# Mutations in a minibinder against a bacterial helix-hairpin-helix domain-containing protein

The target was a bacterial helix-hairpin-helix domain-containing protein, possibly a single domain of it.

Target sequence: MNNTTDVNQASCDDLLMLPGITLAQAKRIMSYIEKHNGFQTKEEFLDYLPSIGVLPQYYVKIEPLVHVIPLPPTWMKETSSSMPKSTRILDL

Starting binder sequence: SEKERIKLIIKIMERNLSKMEKVYERKENGEEEEEPDYELNEWSKEELEEYIKLLKKQIKKLKKLT

Modelled complex:
Amino acid sequence: MNNTTDVNQASCDDLLMLPGITLAQAKRIMSYIEKHNGFQTKEEFLDYLPSIGVLPQYYVKIEPLVHVIPLPPTWMKETSSSMPKSTRILDL
Amino acid sequence: SEKERIKLIIKIMERNLSKMEKVYERKENGEEEEEPDYELNEWSKEELEEYIKLLKKQIKKLKKLT
């Protein structure tokens, strides 16, 4: 529980704080998370970085700054919430 | 340990090097990509070649630390 960033819950600003991450790369990470329901492991995240052009010298520096907690499966969101985001303020 | 962390990073880099070399070969041969949504498909051969060189250089550098 060191002061590391959960990639799947990171804001754009959180991602921009990572060494070597540009705004364009941060946006691509966030888009990937939305499209694929997040990364399942830290290794998956690190495997993704080359595909968006993160320079190799930064991997050693990024690795200790992040962790990954898998998001719930998409079917679980759909099943448990016939009304989207039922746990939002307006629902309660 | 730090050395074990660096070895894991090297393993990840070598796997990605293999993937990038395969994408480069498909572009060189004019073959269609197997994963149409894979972001490396957007890269030119020249961009891939340049990144592959950087990746090989970094792998070599990190291996000296283990």

All structures and outcomes described here were computed, and none was measured experimentally.

## Trial 1: R5L and N16R

R5L with N16R was predicted to weaken the interface greatly. In the binder's first helix, R5 had formed a salt bridge with target E63 and a hydrogen bond to the target V60 backbone, while N16 had hydrogen-bonded to target D47. Leucine cannot make arginine's polar bonds, but the variant could not be placed reliably, and neither mutation could be singled out.

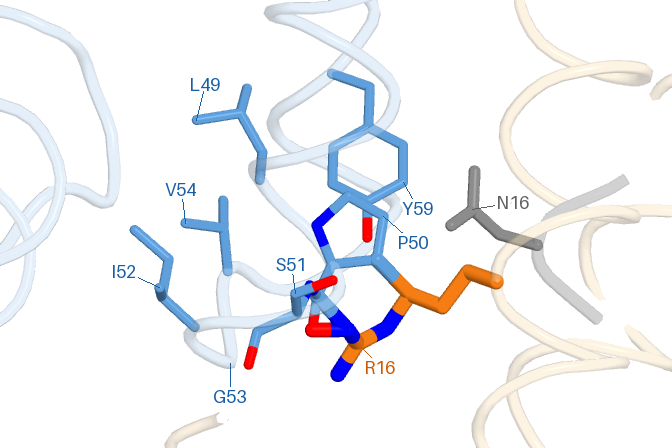
N16R near target P50, S51 and Y59, with the old side chain gray, the new one orange and target residues blue. Each close-up shows one of several predicted models, with close polar atoms joined by dashes; the text goes by what most predictions agree on, which may be fewer bonds.

## Trial 2: I9M and R15N

Predicted affinity with I9M and R15N was severely compromised. Binder position 9 exchanged contact with target V60 for Y59. R15 had formed salt bridges with target E43 and D47, whereas the shorter, neutral asparagine only grazed D47. Lost charge pairing plausibly contributed, although I9M may have too.

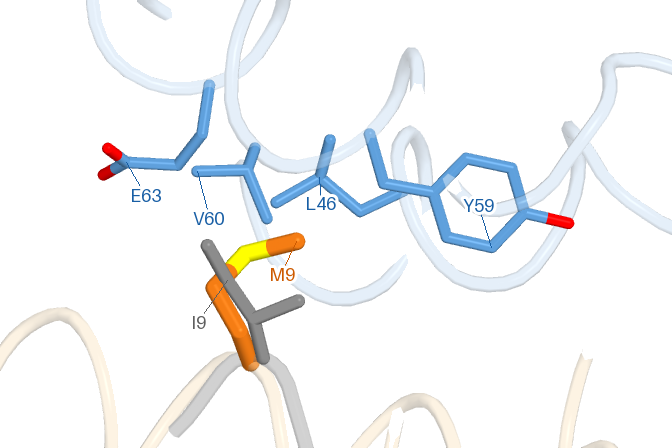
I9M with target L46, Y59, V60 and E63.

## Trial 3: M20Y

Given M20Y, the variant was expected to bind far more weakly than the parent sequence. Tyrosine lay against target P50 as methionine had, but hydrogen bonds from binder R5 and E39 to target V60 and Y48 disappeared, suggesting an indirect cost.

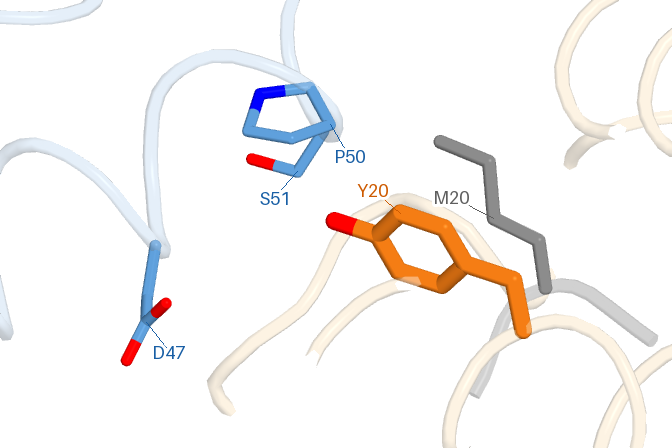
M20Y with target D47, P50 and S51.

## Trial 4: M13I and Q58L

M13I with Q58L impaired modelled binding. Binder position 13 kept target Y59 but lost P56, while position 58, in the second helix, kept target P56 but lost Q57. This pair alone could not show which mutation mattered.

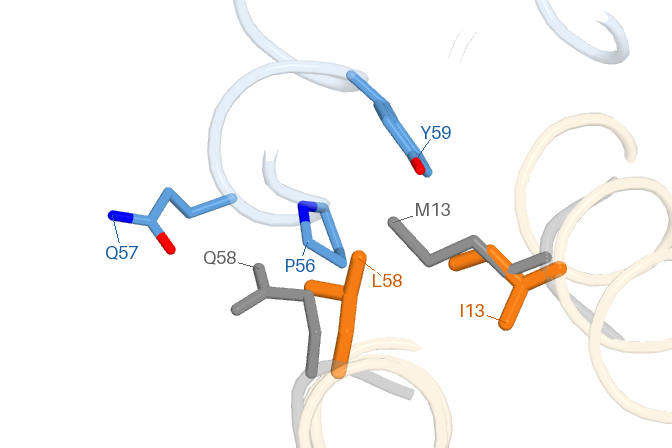
Q58L and M13I with target P56, Q57 and Y59.

## Trial 5: M13I

With M13I alone, the binder's predicted hold became tighter, and the mutation entered the parent sequence. Isoleucine again gave up target P56 and kept Y59. Binder I9 also reached Y59, and K11 gained a salt bridge with target E43, so the branched side chain may have seated the helix better. This implicated Q58L in the preceding loss.

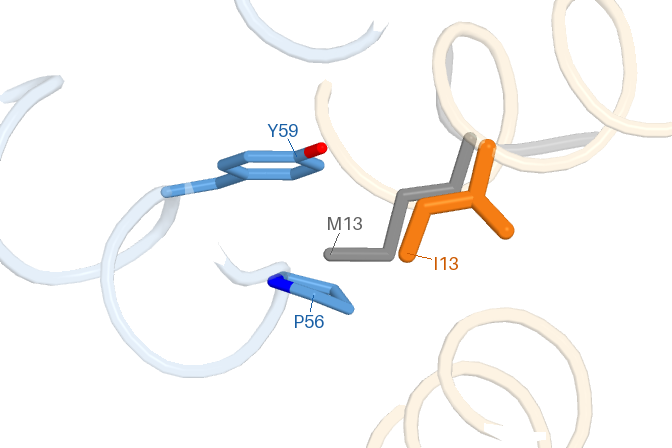
M13I with target P56 and Y59.

## Trial 6: L54S

Modelling indicated that L54S weakened the interface. Serine, in the second helix, still touched target P56, but binder E39 lost its contacts with target Y48. The smaller, polar side chain probably covered the proline ring less well.

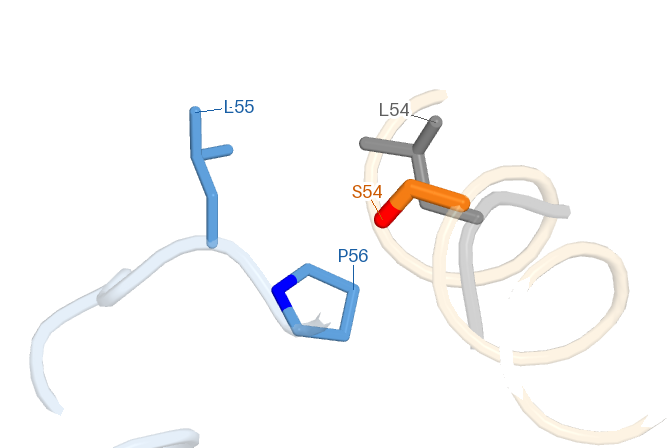
L54S with target L55 and P56.

## Trial 7: M20F and L54S

Computed affinity with M20F and L54S was essentially unaltered, and neither was retained. The two positions still touched target P50 and P56, respectively. Phenylalanine apparently offset the cost of L54S, hinting that tyrosine's hydroxyl, more than its ring, had been the difficulty at position 20, though the parent sequences differed.

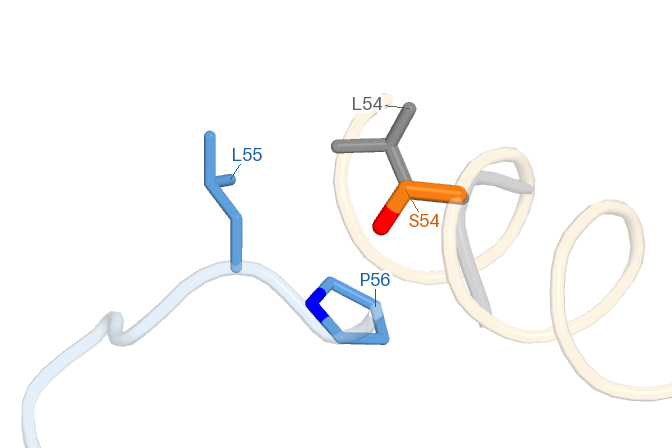
L54S with target L55 and P56.

## Trial 8: N16H

Given N16H, binding was expected to fall short of the parent sequence. Histidine kept contact with target P50 but lost asparagine's hydrogen bond to target D47, and binder R5 and E39 also lost hydrogen bonds. The compact amide seemed better shaped for reaching the aspartate.

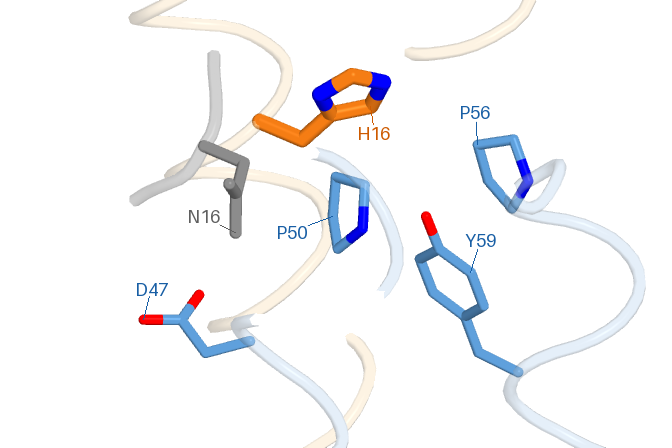
N16H with target D47, P50, P56 and Y59.

## Trial 9: D37K and Y51M

D37K with Y51M greatly improved predicted binding, and both were carried forward. Binder loop position 37 had no stable target contact before or after. In the second helix, methionine kept target G53 and P56 but gave up tyrosine's other contacts, including hydrogen bonds to target V54 and Y59. Binder N16 and W43 gained hydrogen bonds to the target backbone at D47 and S51, respectively. A flexible methionine may have let the binder settle, or lysine may have suited the acidic surface around D47; the effects were not separated.

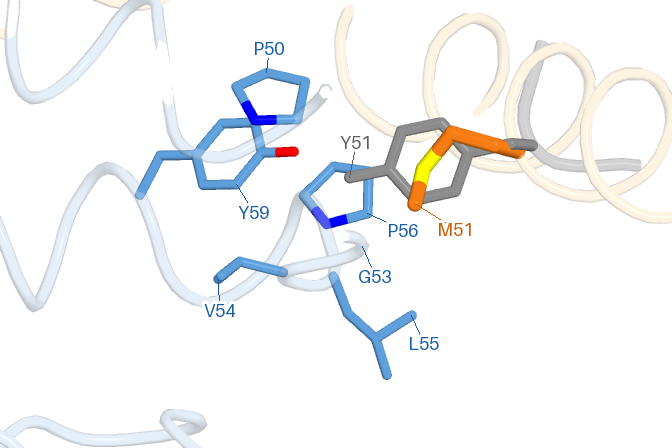
Y51M with target P50, G53, V54, P56 and Y59.

## Trial 10: Q58S

After Q58S, the modelled hold was neither tighter nor looser, and glutamine stayed. Serine kept target P56 and lost Q57, just as leucine had. That contact therefore seemed dispensable, and leucine's hydrophobicity may have been the earlier problem.

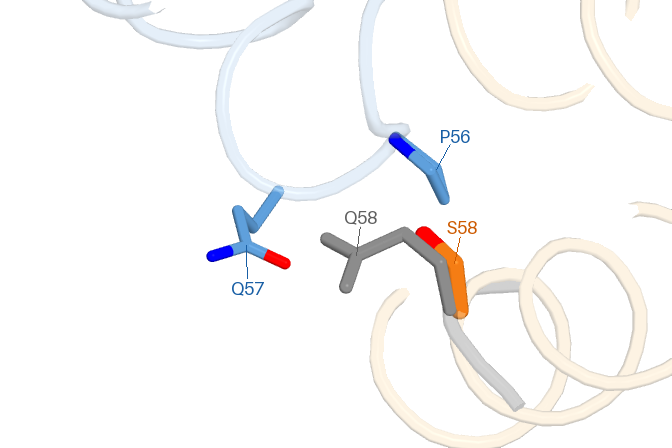
Q58S with target P56 and Q57.

## Trial 11: L17V

L17V was predicted to leave binding about the same and was not adopted. Neither side chain at this first-helix position consistently reached the target, which probably explained the tolerance.

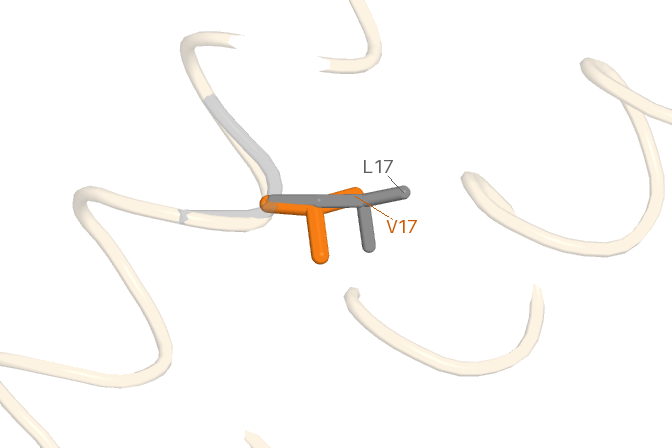
L17V, with no target residue near enough to be drawn.

## Trial 12: K11A

Predicted affinity with K11A was essentially unchanged, and lysine stayed. Alanine removed the salt bridge to target E43, which was perhaps redundant because binder R15 also paired with that glutamate.

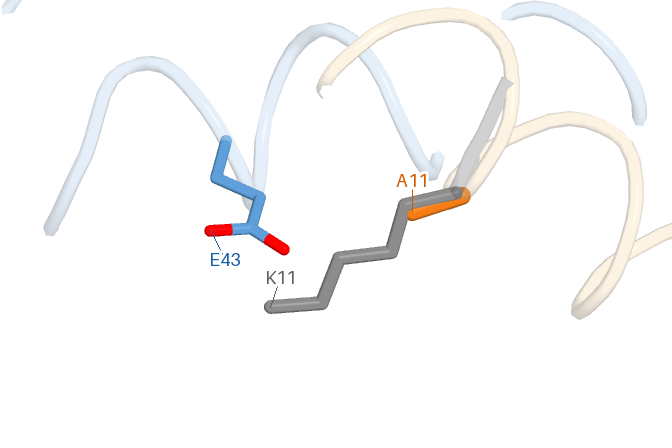
K11A with target E43.

## Trial 13: I9A and L55E

Given I9A and L55E, binding was expected to fall far below that of the parent sequence. Binder I9 had rested against target Y59 and V60, whereas alanine scarcely reached V60. Binder E55 kept target P56 and added a hydrogen bond to Y59, but binder N16 lost its bonds to target D47. Reduced hydrophobic packing and a charge beside proline were both plausible costs.

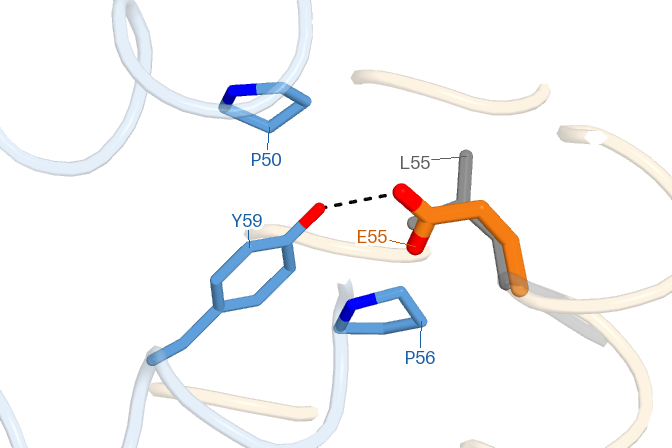
L55E with target P50, P56 and Y59.

## Trial 14: L8W and K19R

L8W with K19R improved computed binding, and both first-helix mutations joined the parent sequence. Leucine had touched only target E43, whereas tryptophan spread across K42, E43, L46 and E63. Arginine preserved lysine's salt bridge to target D47. The broad indole ring offered a plausible explanation, but neither mutation was tested alone.

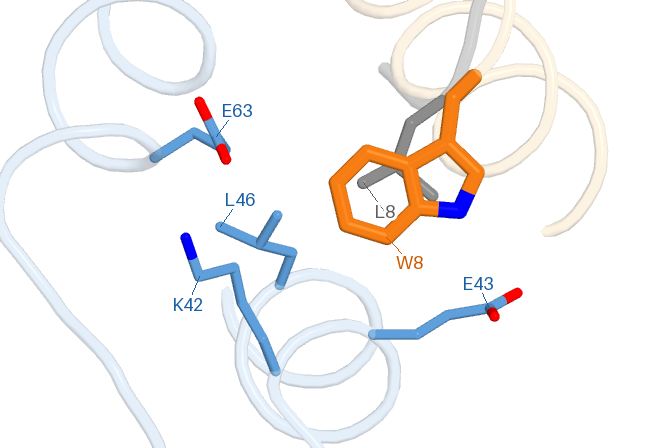
L8W with target K42, E43, L46 and E63.

## Trial 15: E42D

E42D made the predicted hold neither tighter nor looser and was not kept. This binder loop position retained its charge and had no persistent target contact with either side chain.

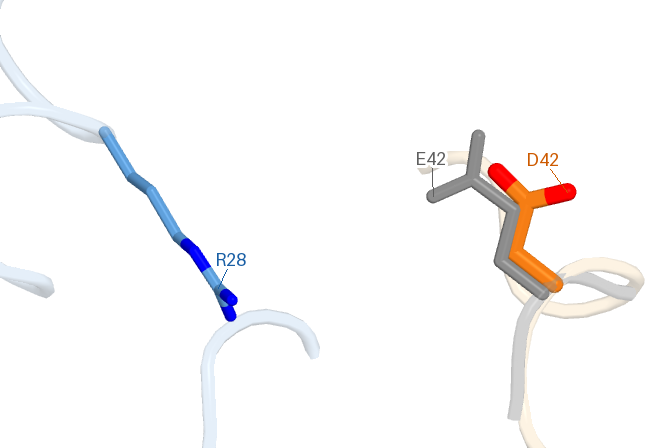
E42D with target R28.

## Trial 16: I12M and L55F

Modelling indicated that I12M with L55F weakened the interface greatly. Binder position 12 kept target L46 but traded E43 and D47 for Y59, while phenylalanine extended beyond target P56 to P50 and Y59. Binder W8 lost target K42 and E63, suggesting that one or both replacements displaced the first helix.

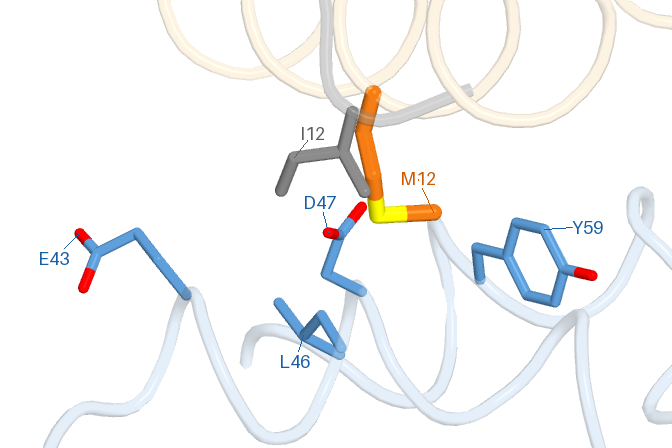
I12M with target E43, L46, D47 and Y59.

## Trial 17: R15K and L54W

Predicted affinity with R15K and L54W was severely compromised. Binder R15 had bridged target E43 and D47, and L54 had touched target P56, but the variant yielded no reliable binding arrangement. Lysine may have spanned the two acids poorly, or tryptophan may have crowded the proline.

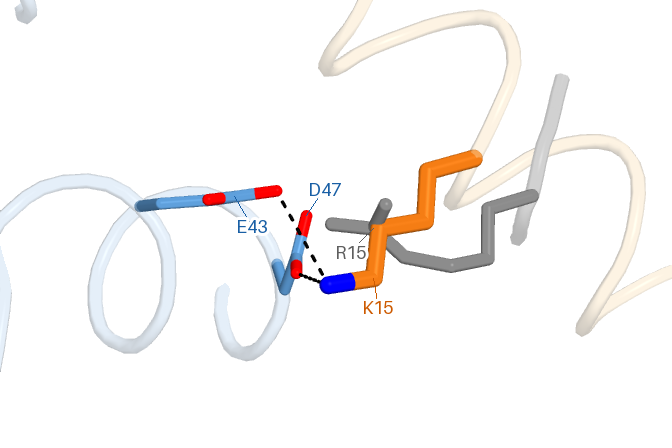
R15K with target E43 and D47.

## Combined mutations: L8W, M13I, K19R, D37K and Y51M

The best design arose in trial 14 and was predicted to bind far better than the starting binder, with a confidently modelled interface.

Final binder sequence: SEKERIKWIIKIIERNLSRMEKVYERKENGEEEEEPKYELNEWSKEELEEMIKLLKKQIKKLKKLT

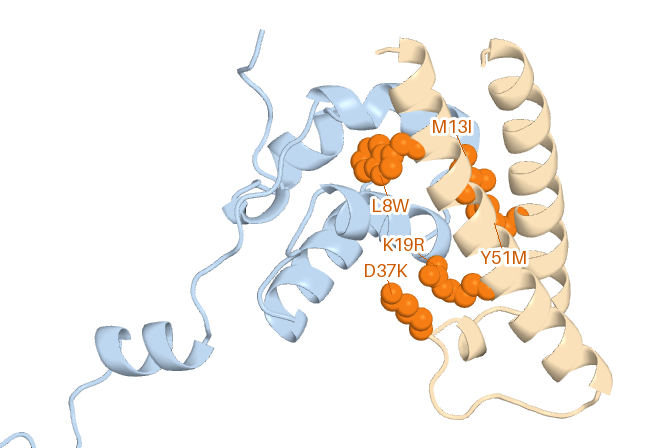
The final complex, with the target pale blue, the binder pale orange and the mutated side chains as orange spheres.

The predictions favored a first helix combining hydrophobic packing with polar anchors. Binder W8, I9, I12 and I13 covered the target surface around L46, Y59 and V60. Around them, binder arginines 5, 15 and 19 paired with target E63, E43 and D47, and a small amide at 16 hydrogen-bonded to D47.

Along the target stretch from P50 to P56, the predictions favored largely nonpolar binder residues: M20, W43, M51, L54 and L55, with M51 introduced alongside a loop lysine at 37. Binder positions 11, 17 and 42 tolerated the replacements tried, and 58 accepted serine.

The predictions disfavored histidine at 16, tyrosine at 20, serine alone at 54 and, by inference, leucine at 58. On the less certain evidence of paired mutations, they also argued against replacing binder R5, I9, I12 or R15, and against arginine at 16, tryptophan at 54, or glutamate or phenylalanine at 55.